An aspartate in a loop between a helix and a strand marks this site on the target, a type II toxin-antitoxin system VapC family toxin from Mucilaginibacter. Other acidic residues lie nearby, along with a run of three leucines. The binder is a nanobody, and residues are numbered sequentially along each chain, without an antibody scheme. All structures and binding outcomes here are computed predictions, not measurements.

Target sequence: MQFLIDTHVLIWYLDGSEKLPDRIRNIINDTDNDIIVSIVSLWEVVIKTSKHKRLSIDITFADVYNHIVDRDYLLLNVSLQHLNTLETLTLHHGDPFDRMLIAQALTEGLTIISADRQFDAYPANVSW

Starting nanobody: QVQLVESGGGLVQPGGSLRLSCAASGITISDNRIGWYRQAPGKQRELVARSTSSDTTNYADSVKGRFTISRDNDKSTVYLQMNSLKPEDTAVYYCNIILDPIVGGLNERSWGQGTQVTVSS

A model of the two together, with the target as the first chain:
């Protein structure tokens, strides 16, 4: 199965955080699944590390990128179709990174792995 | 359409060597991520080796120092040199390529049909 993971899930996985439930860690570890990371999540990581507010992140952009390569994750780049979908989304107080992930998931027919309950307001398939 | 054909598998004694080849058609391999996976009986498929477009390589811990991935871009062929083979290396070996689409969107993964490697005395 194919799963689009959000930025927090990616970071919690890399940190070995207890915030990531064992069920979700097993999905990510299952080699029969394709794990998909959006370029938007990489952009969010860069923004957060460049703000000099590194309180919750010991992980660099290089660590994230190397992990994607090491685990053979699929990268999801932004397409014009993703932007068309984003334009049609109703605002539900989500952040711009989350709204782009939702647009991409809807466009590509992907299940999102996220702990953020605000995703439930959108017609995307969400797993937690 | 991308097609991947593996060859070079067979029966070999412990301590022996094999060289697997993966011929790609319908694509230039130089800009794509290419890997070798294997699946032993009753086990999940695992990544053995990968090579990126920047020639960075990575290996599963169980094969480090024994296996080497390489490319021949002129022949659109990827190789896996397997040395010091052990019975635990017995598996079907699969070539895998990940393509980045020109217009954006999701990377595309393609698999070969696999080649059997058996390490047995």
């Amino acid at each position: 199965m194919q799963f689009l993971i959000d930025t927090h899930v990616l970071i919690w996985y890399l940190d070995g955080s207890e915030k990531l439930p064992d069920r979700i860690r097993n999905i990510i570890n299952d080699t029969d699944n394709d794990i998909i990371v959006s370029i938007v999540s990489l952009w969010e990581v860069v923004i957060k590390t460049s703000k000099h507010k590194r309180l919750s992140i010991d992980i660099t952009f290089a660590d994230v990128y190397n992990h994607i390569v090491d685990r053979d994750y699929l990268l999801l780049n932004v397409s014009l179709q993703h932007l068309n979908t984003l334009e049609t989304l109703t605002l539900h107080h989500g952040d711009p990174f989350d709204r782009m992930l939702i647009a991409q998931a809807l466009t590509e027919g992907l299940t999102i792995i996220s702990a953020d309950r605000q995703f439930d307001a959108y017609p995307a398939n969400v797993s937690w | 359409q991308v097609q991947l054909v593996e060859s070079g598998g067979g029966l070999v004694q412990p301590g022996g060597s094999l060289r697997l080849s993966c011929a790609a058609s319908g694509i230039t391999i130089s800009d794509n991520r290419i890997g070798w996976y294997r699946q032993a009986p009753g086990k999940q498929r695992e990544l053995v080796a990968r090579s990126t477009s920047s020639d960075t390589t990575n290996y599963a811990d169980s094969v480090k120092g024994r296996f080497t991935i390489s490319r021949d871009n002129d022949k659109s062929t990827v190789y896996l040199q397997m040395n010091s083979l052990k019975p635990e290396d017995t598996a079907v070996y699969y070539c895998n390529i990940i393509l980045d689409p020109i217009v954006g969107g999701l990377n595309e993964r393609s698999w070969g049909q696999g080649t059997q490697v058996t390490v047995s005395s």

That aspartate, target D72, initially forms salt bridges with binder R50 in CDR2 and R109 in CDR3, and a hydrogen bond with framework Y37. CDR3 runs alongside the target's leucines: binder G105 and N107 pair with the backbone of target N77 and L75, while binder I98 and L106 supply nonpolar contact. Each variant is made from the best design so far, called the reference, and compared with it. Substitutions are always in the binder.

## Positions 58 and 107

With N to S at position 58 in CDR2 and N to G at position 107 in CDR3, predicted binding is improved. Serine gives up a hydrogen bond to target D70. Glycine loses side-chain contact with target L74 and L75 but keeps the backbone pairing, and binder P101 gains a hydrogen bond to target N77. A more flexible loop may settle better, though neither substitution is isolated. This variant becomes the reference.

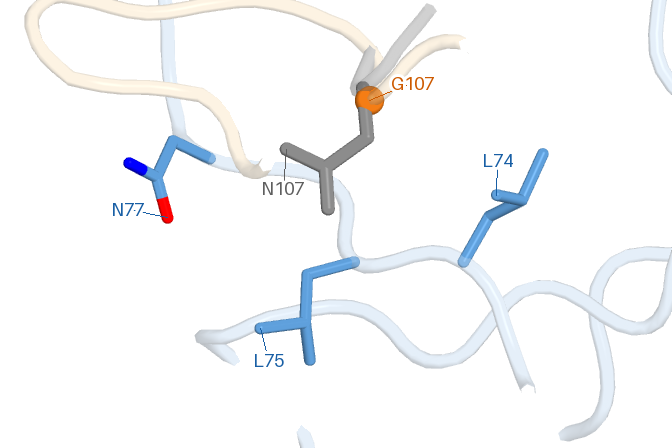
N to G at position 107 beside target L74, L75 and N77, with the old side chain gray, the new orange and the target blue. Only one of the repeated predictions is pictured each time, with dashes for its possible hydrogen bonds; some don't hold up in repeat predictions, and the text doesn't count them.

## Positions 52, 96 and 109

The variant combining T to N at position 52, N to Q at 96 and R to Y at 109 comes out far behind in the prediction. The model cannot place it reliably. Binder T52 and N96 only graze the target in the reference, whereas R109 bridges target D34 and D72, so losing that charge is the likeliest cause.

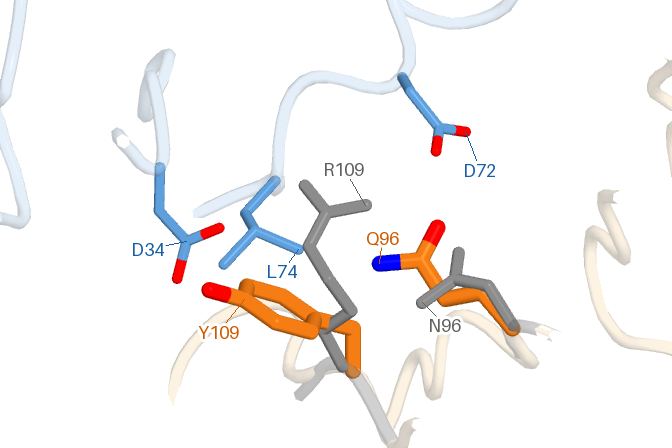
R to Y at 109 and N to Q at 96, overlaid on the reference pose near target D34, D72 and L74.

## Positions 50, 58, 105 and 106

Predicted binding is reduced by R to K at position 50, S to D at 58, G to A at 105 and L to I at 106. The salt bridge from position 50 moves from target D72 to D70, and binder R109 also loses its bridge to D72. Binder D58 puts a negative charge beside target D70. As positions 105 and 106 keep their contacts, the cost may be mainly electrostatic.

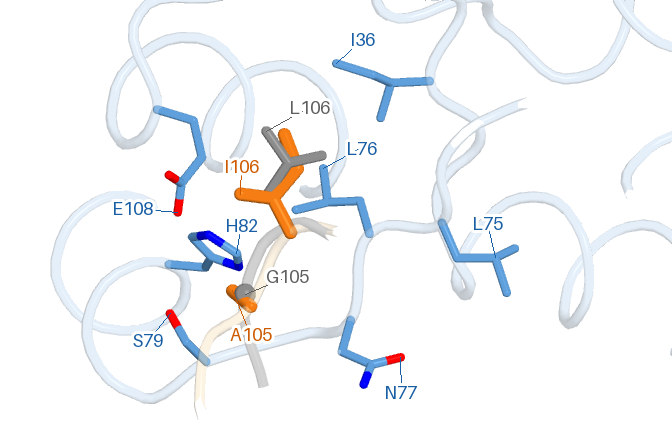
L to I at 106 and G to A at 105, with target I36, L76 and N77.

## Positions 107, 108 and 109

Changing G to L at position 107, E to Q at 108 and R to K at 109 makes the nanobody far less likely to bind, by the model. No dependable pose emerges. In the reference, binder E108 makes little contact, so suspicion falls on a branched leucine where the backbone pairs with target L75, or on lysine's different fit to the aspartates.

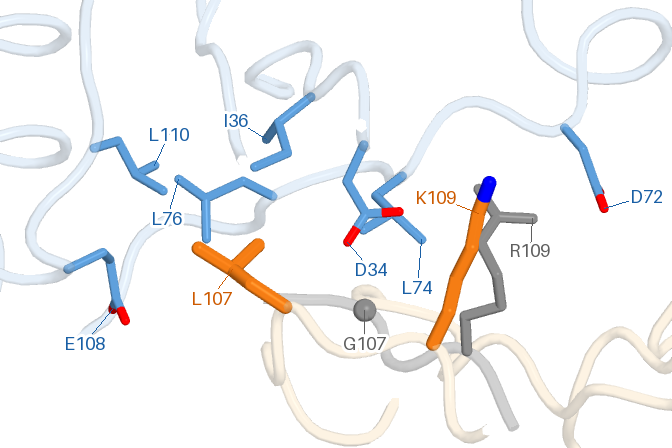
R to K at 109 and G to L at 107, with target D34, D72 and L74.

## Positions 103, 105, 107 and 109

V to G at position 103, G to S at 105, G to Q at 107 and R to K at 109 together come out ahead in the prediction. Position 103 loses only a glancing contact. Binder S105 adds a hydrogen bond to target E108, while binder Q107 lies against target L74 and L75 and adds a bond to the L75 backbone. Binder K109 retains both salt bridges, so lysine alone is unlikely to explain the previous result.

Elsewhere, binder P101 loses its contacts, and binder R33 and R45 gain bonds to the backbone of target I68 and T31. The added polar contacts plausibly outweigh the losses, and all four substitutions carry forward.

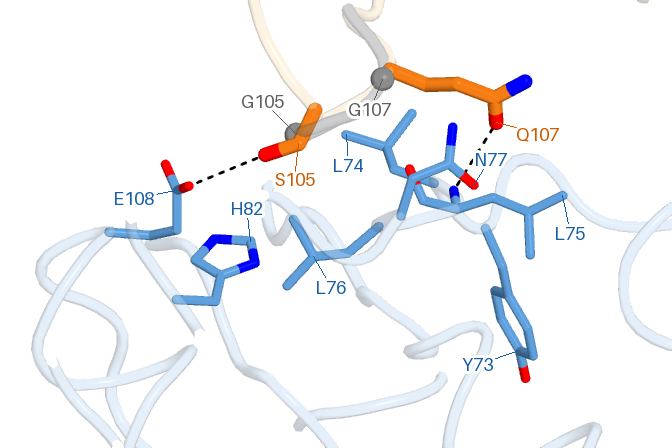
G to S at 105 and G to Q at 107, with target L74, L75, N77 and E108.

## Positions 33, 96 and 105

After R to K at position 33 in CDR1, N to S at 96 and S to K at 105, predicted binding is greatly reduced. Binder R33 bonds to the backbone of target I68, R71 and Y73; lysine, lacking arginine's forked head, bonds to that of V69 instead. Binder K109 also loses its bridge to target D34. New salt bridges to target D70, D72 and E108 apparently fail to compensate.

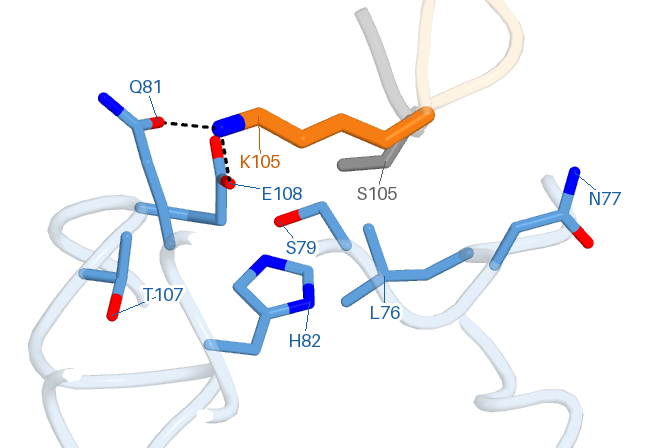
S to K at 105, with target N77, Q81 and E108.

## Positions 50 and 107

R to D at position 50 and Q to F at 107 leave the variant far behind in the prediction. Its placement is uncertain. Aspartate would probably be repelled by target D70 and D72, and phenylalanine cannot reproduce glutamine's side-chain hydrogen bond to target L75.

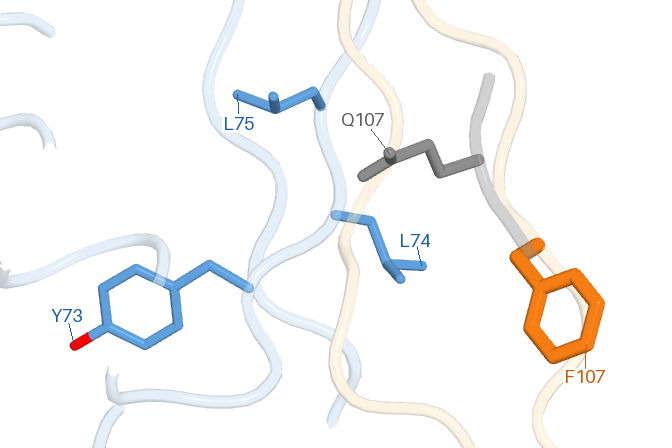
Q to F at 107, overlaid on the reference pose near target Y73, L74 and L75.

## Positions 33, 52 and 106

By the model, a variant with R to M at position 33, T to I at 52 and L to Y at 106 is much less likely to bind. Without a reliable pose, the reasons are conjectural. Methionine cannot supply arginine's bonds to the target backbone, and tyrosine may be too large for leucine's place against target I36 and L76.

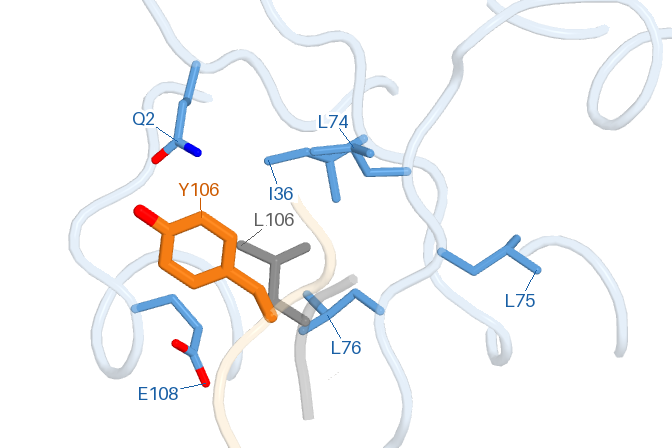
L to Y at 106, overlaid on the reference pose near target I36, L74 and L76.

## Positions 50 and 98

Predicted binding is sharply reduced with R to M at position 50 and I to L at 98. Methionine touches target V69 in place of arginine's contacts along D70 to D72, and leucine only brushes target D72 and L74, where isoleucine rests closely. Binder R33 and R45 lose hydrogen bonds while other contacts form, suggesting an unfavorable shift across the interface.

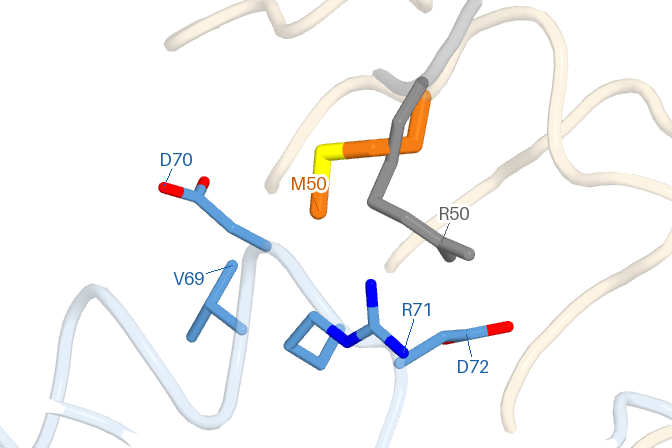
R to M at 50, with target V69, D70, R71 and D72.

## Positions 105 and 106

Pairing S to R at position 105 with L to I at 106 puts the variant far behind in the prediction. Arginine replaces serine's hydrogen bond to target E108 with a salt bridge. Isoleucine keeps target I36 and L76 and also reaches L74, E108 and L110. These contacts do not explain the loss.

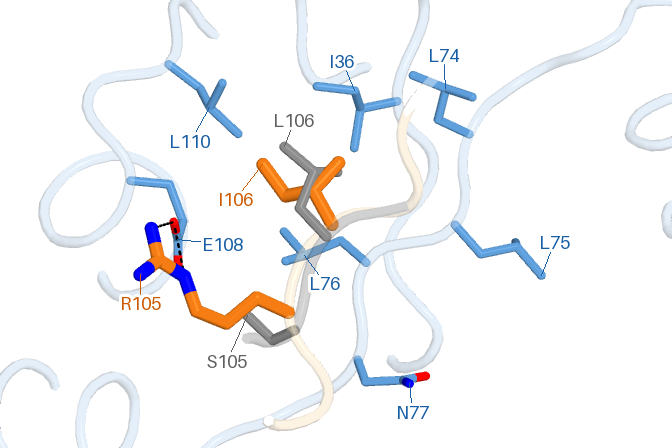
S to R at 105 and L to I at 106, with target I36, L76 and E108.

## Positions 96 and 98

With N to T at position 96 and I to L at 98, the model finds binding much less likely. Position 96 loses a marginal contact. Leucine keeps target L74 but leaves D72, and binder R33, R45 and R50 each lose a bond to the target backbone. Both variants with this leucine fare poorly, hinting that isoleucine's branching matters.

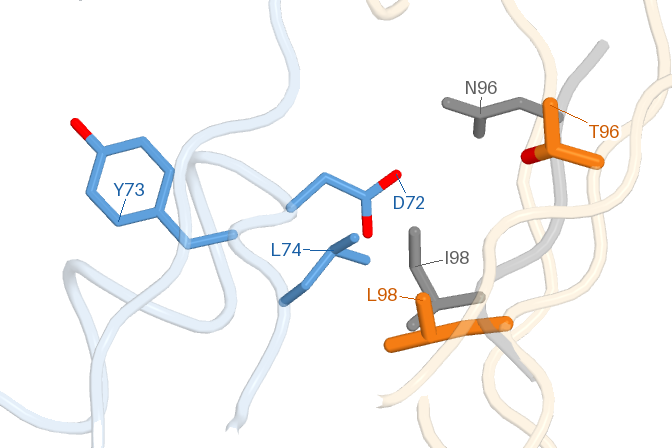
I to L at 98 and N to T at 96, with target D72, Y73 and L74.

## Positions 105, 106 and 109

S to R at position 105, L to I at 106 and K to I at 109 greatly reduce predicted binding. The first two are already unfavorable together, but now the model also finds no convincing pose, plausibly because isoleucine at 109 offers no charge to target D34 and D72.

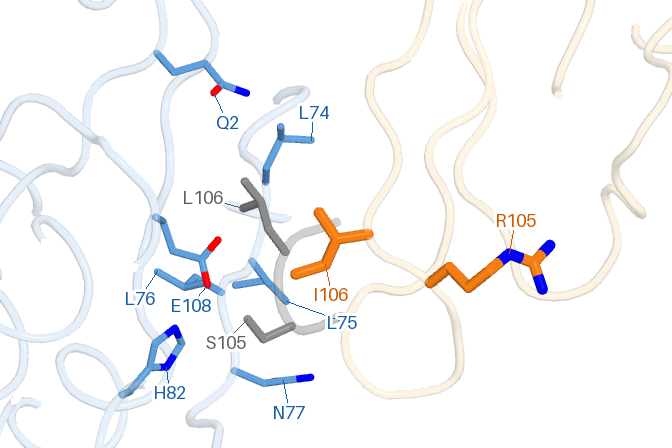
S to R at 105 and L to I at 106, overlaid on the reference pose near target L76, N77 and E108.

## Positions 105, 106 and 108

The prediction places S to V at position 105, L to F at 106 and E to F at 108 far behind the reference. Valine preserves the backbone pairing with target N77 but has no hydroxyl for target E108. Binder F106 still meets target I36 and L76, and binder F108 hardly engages. The lost hydrogen bond seems too little to explain so large a drop.

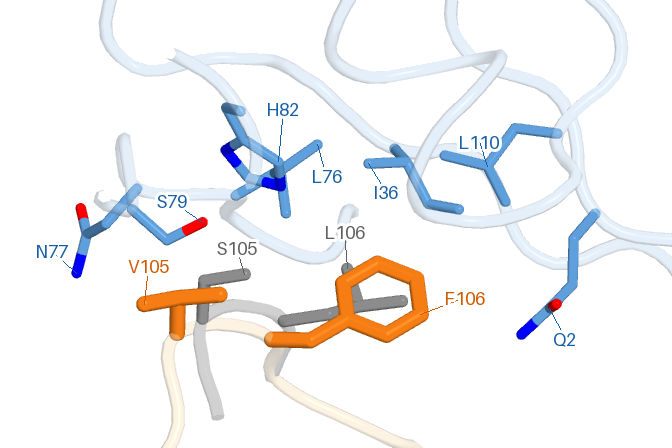
S to V at 105 and L to F at 106, with target I36, L76 and N77.

## Positions 98 and 106

Substituting I to T at position 98 and L to N at 106 makes binding far less likely, by the model. No trustworthy pose results. Both substitutions put more polar side chains against the patch formed by target I36, L74 and L76, probably sacrificing hydrophobic burial.

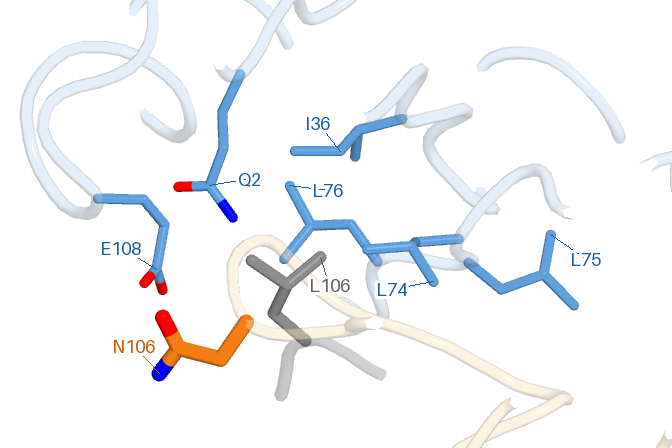
L to N at 106, overlaid on the reference pose near target I36, L74 and L76.

## Positions 50, 105 and 109

With R to S at position 50, S to G at 105 and K to R at 109, predicted binding is improved. Binder S50 bonds to the backbone of target V69, and binder G105 keeps its pairing with target N77 while losing the bond to target E108. Binder R109 holds both salt bridges, adds a bond to the target D72 backbone and lies against target L74.

Binder R33 now bridges target D72 and binder Q44 bonds to target D30 and D32, although binder R33 and R45 give up other contacts. A smaller residue at 50 may ease crowding among positive side chains, but its share cannot be separated. This variant becomes the reference.

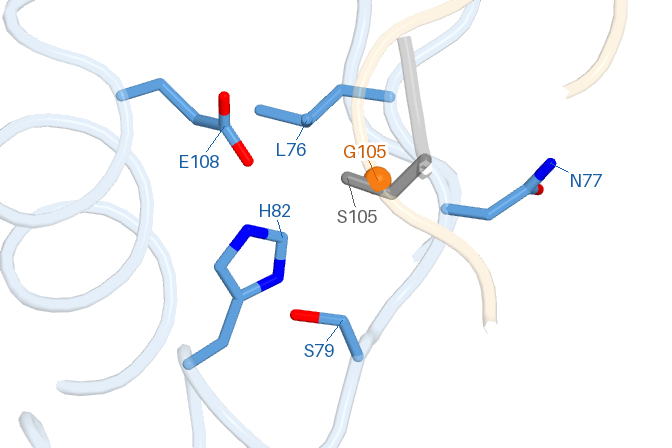
S to G at 105, with target L76, N77 and E108.

## Positions 98, 103, 106 and 109

A variant carrying I to E at position 98, G to N at 103, L to F at 106 and R to S at 109 falls far behind in the prediction. Its binding mode is unresolved. Glutamate would put a charge against target L74, near the acidic D72, while serine cannot form arginine's salt bridges; either could be costly.

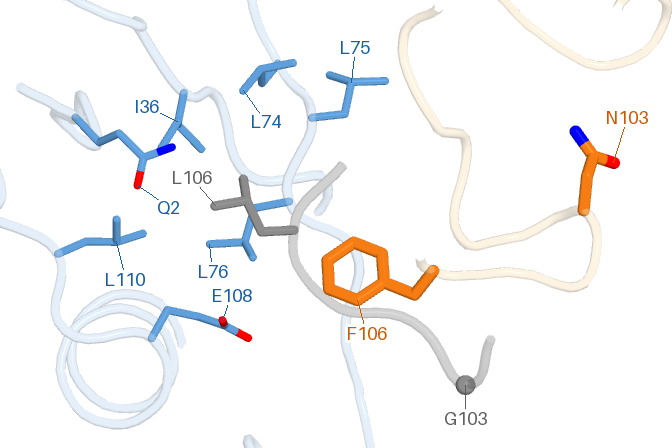
L to F at 106 and G to N at 103, overlaid on the reference pose near target I36, L76 and L110.

## Positions 105, 106 and 109 again

Predicted binding is strongly reduced by G to N at position 105, L to I at 106 and R to I at 109. As with every uncharged residue tried at 109, the model settles on no clear pose, which suggests that the bridges to target D34 and D72 help anchor CDR3.

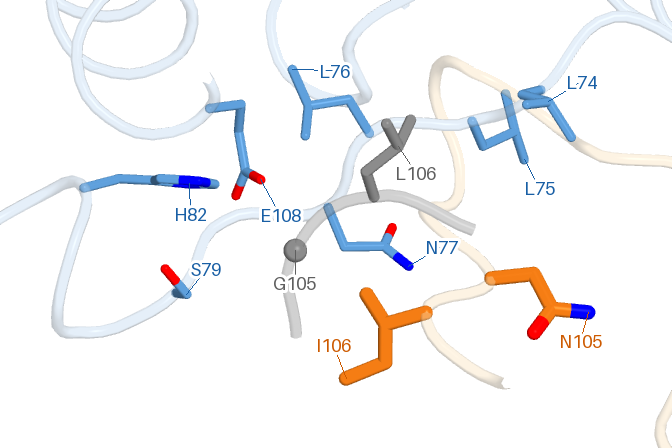
L to I at 106 and G to N at 105, overlaid on the reference pose near target L76, N77 and E108.

## Positions 58, 104 and 109

S to I at position 58, G to L at 104 and R to S at 109 yield a variant much less likely to bind, by the model. It cannot be positioned with confidence. Besides the lost charge at 109, isoleucine cannot make the hydrogen bond that binder S58 forms with target D70 in this reference, and leucine may restrict the glycine-rich loop.

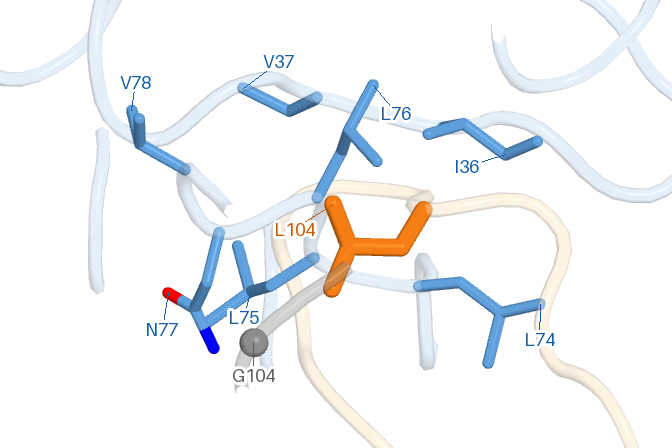
G to L at 104, overlaid on the reference pose near target L76, N77 and V78.

## What the predictions favor

The best design is the variant made at positions 50, 105 and 109, and its predicted binding is far better than that of the start. Its net substitutions are R to S at position 50, N to S at 58, V to G at 103 and N to Q at 107.

Final nanobody: QVQLVESGGGLVQPGGSLRLSCAASGITISDNRIGWYRQAPGKQRELVASSTSSDTTSYADSVKGRFTISRDNDKSTVYLQMNSLKPEDTAVYYCNIILDPIGGGLQERSWGQGTQVTVSS

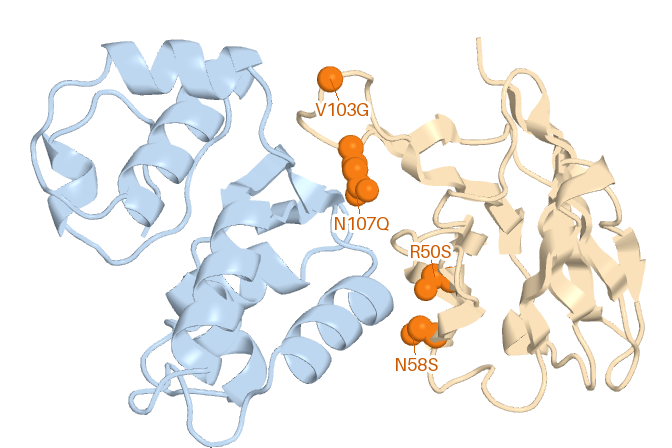
The final complex, with the target pale blue, the binder pale orange and side chains differing from the start as orange spheres.

The confidently modelled interface has an acidic part and a nonpolar part. Around target D72, the predictions favor arginine at binder position 33 and a positive residue at 109, arginine in the best design, which also reaches target D34. Binder Y37, never varied, adds a hydrogen bond to D72. Small polar serines at 50 and 58 suit the helix end at target V69 and D70.

Along the target strand, they favor isoleucine at binder position 98 and leucine at 106 to cover target I36, L74 and L76. Glycine or serine at 105 and glutamine at 107 suit the backbone pairing with target N77 and L75, with glycine also accepted at 107.

Because substitutions always come in groups, these preferences are inferences. The predictions argue against an uncharged residue at 109, acidic residues facing the target's aspartates, larger residues than serine at 105, bulky hydrophobic ones at 107, and replacement of binder I98 or L106, even by their isomers.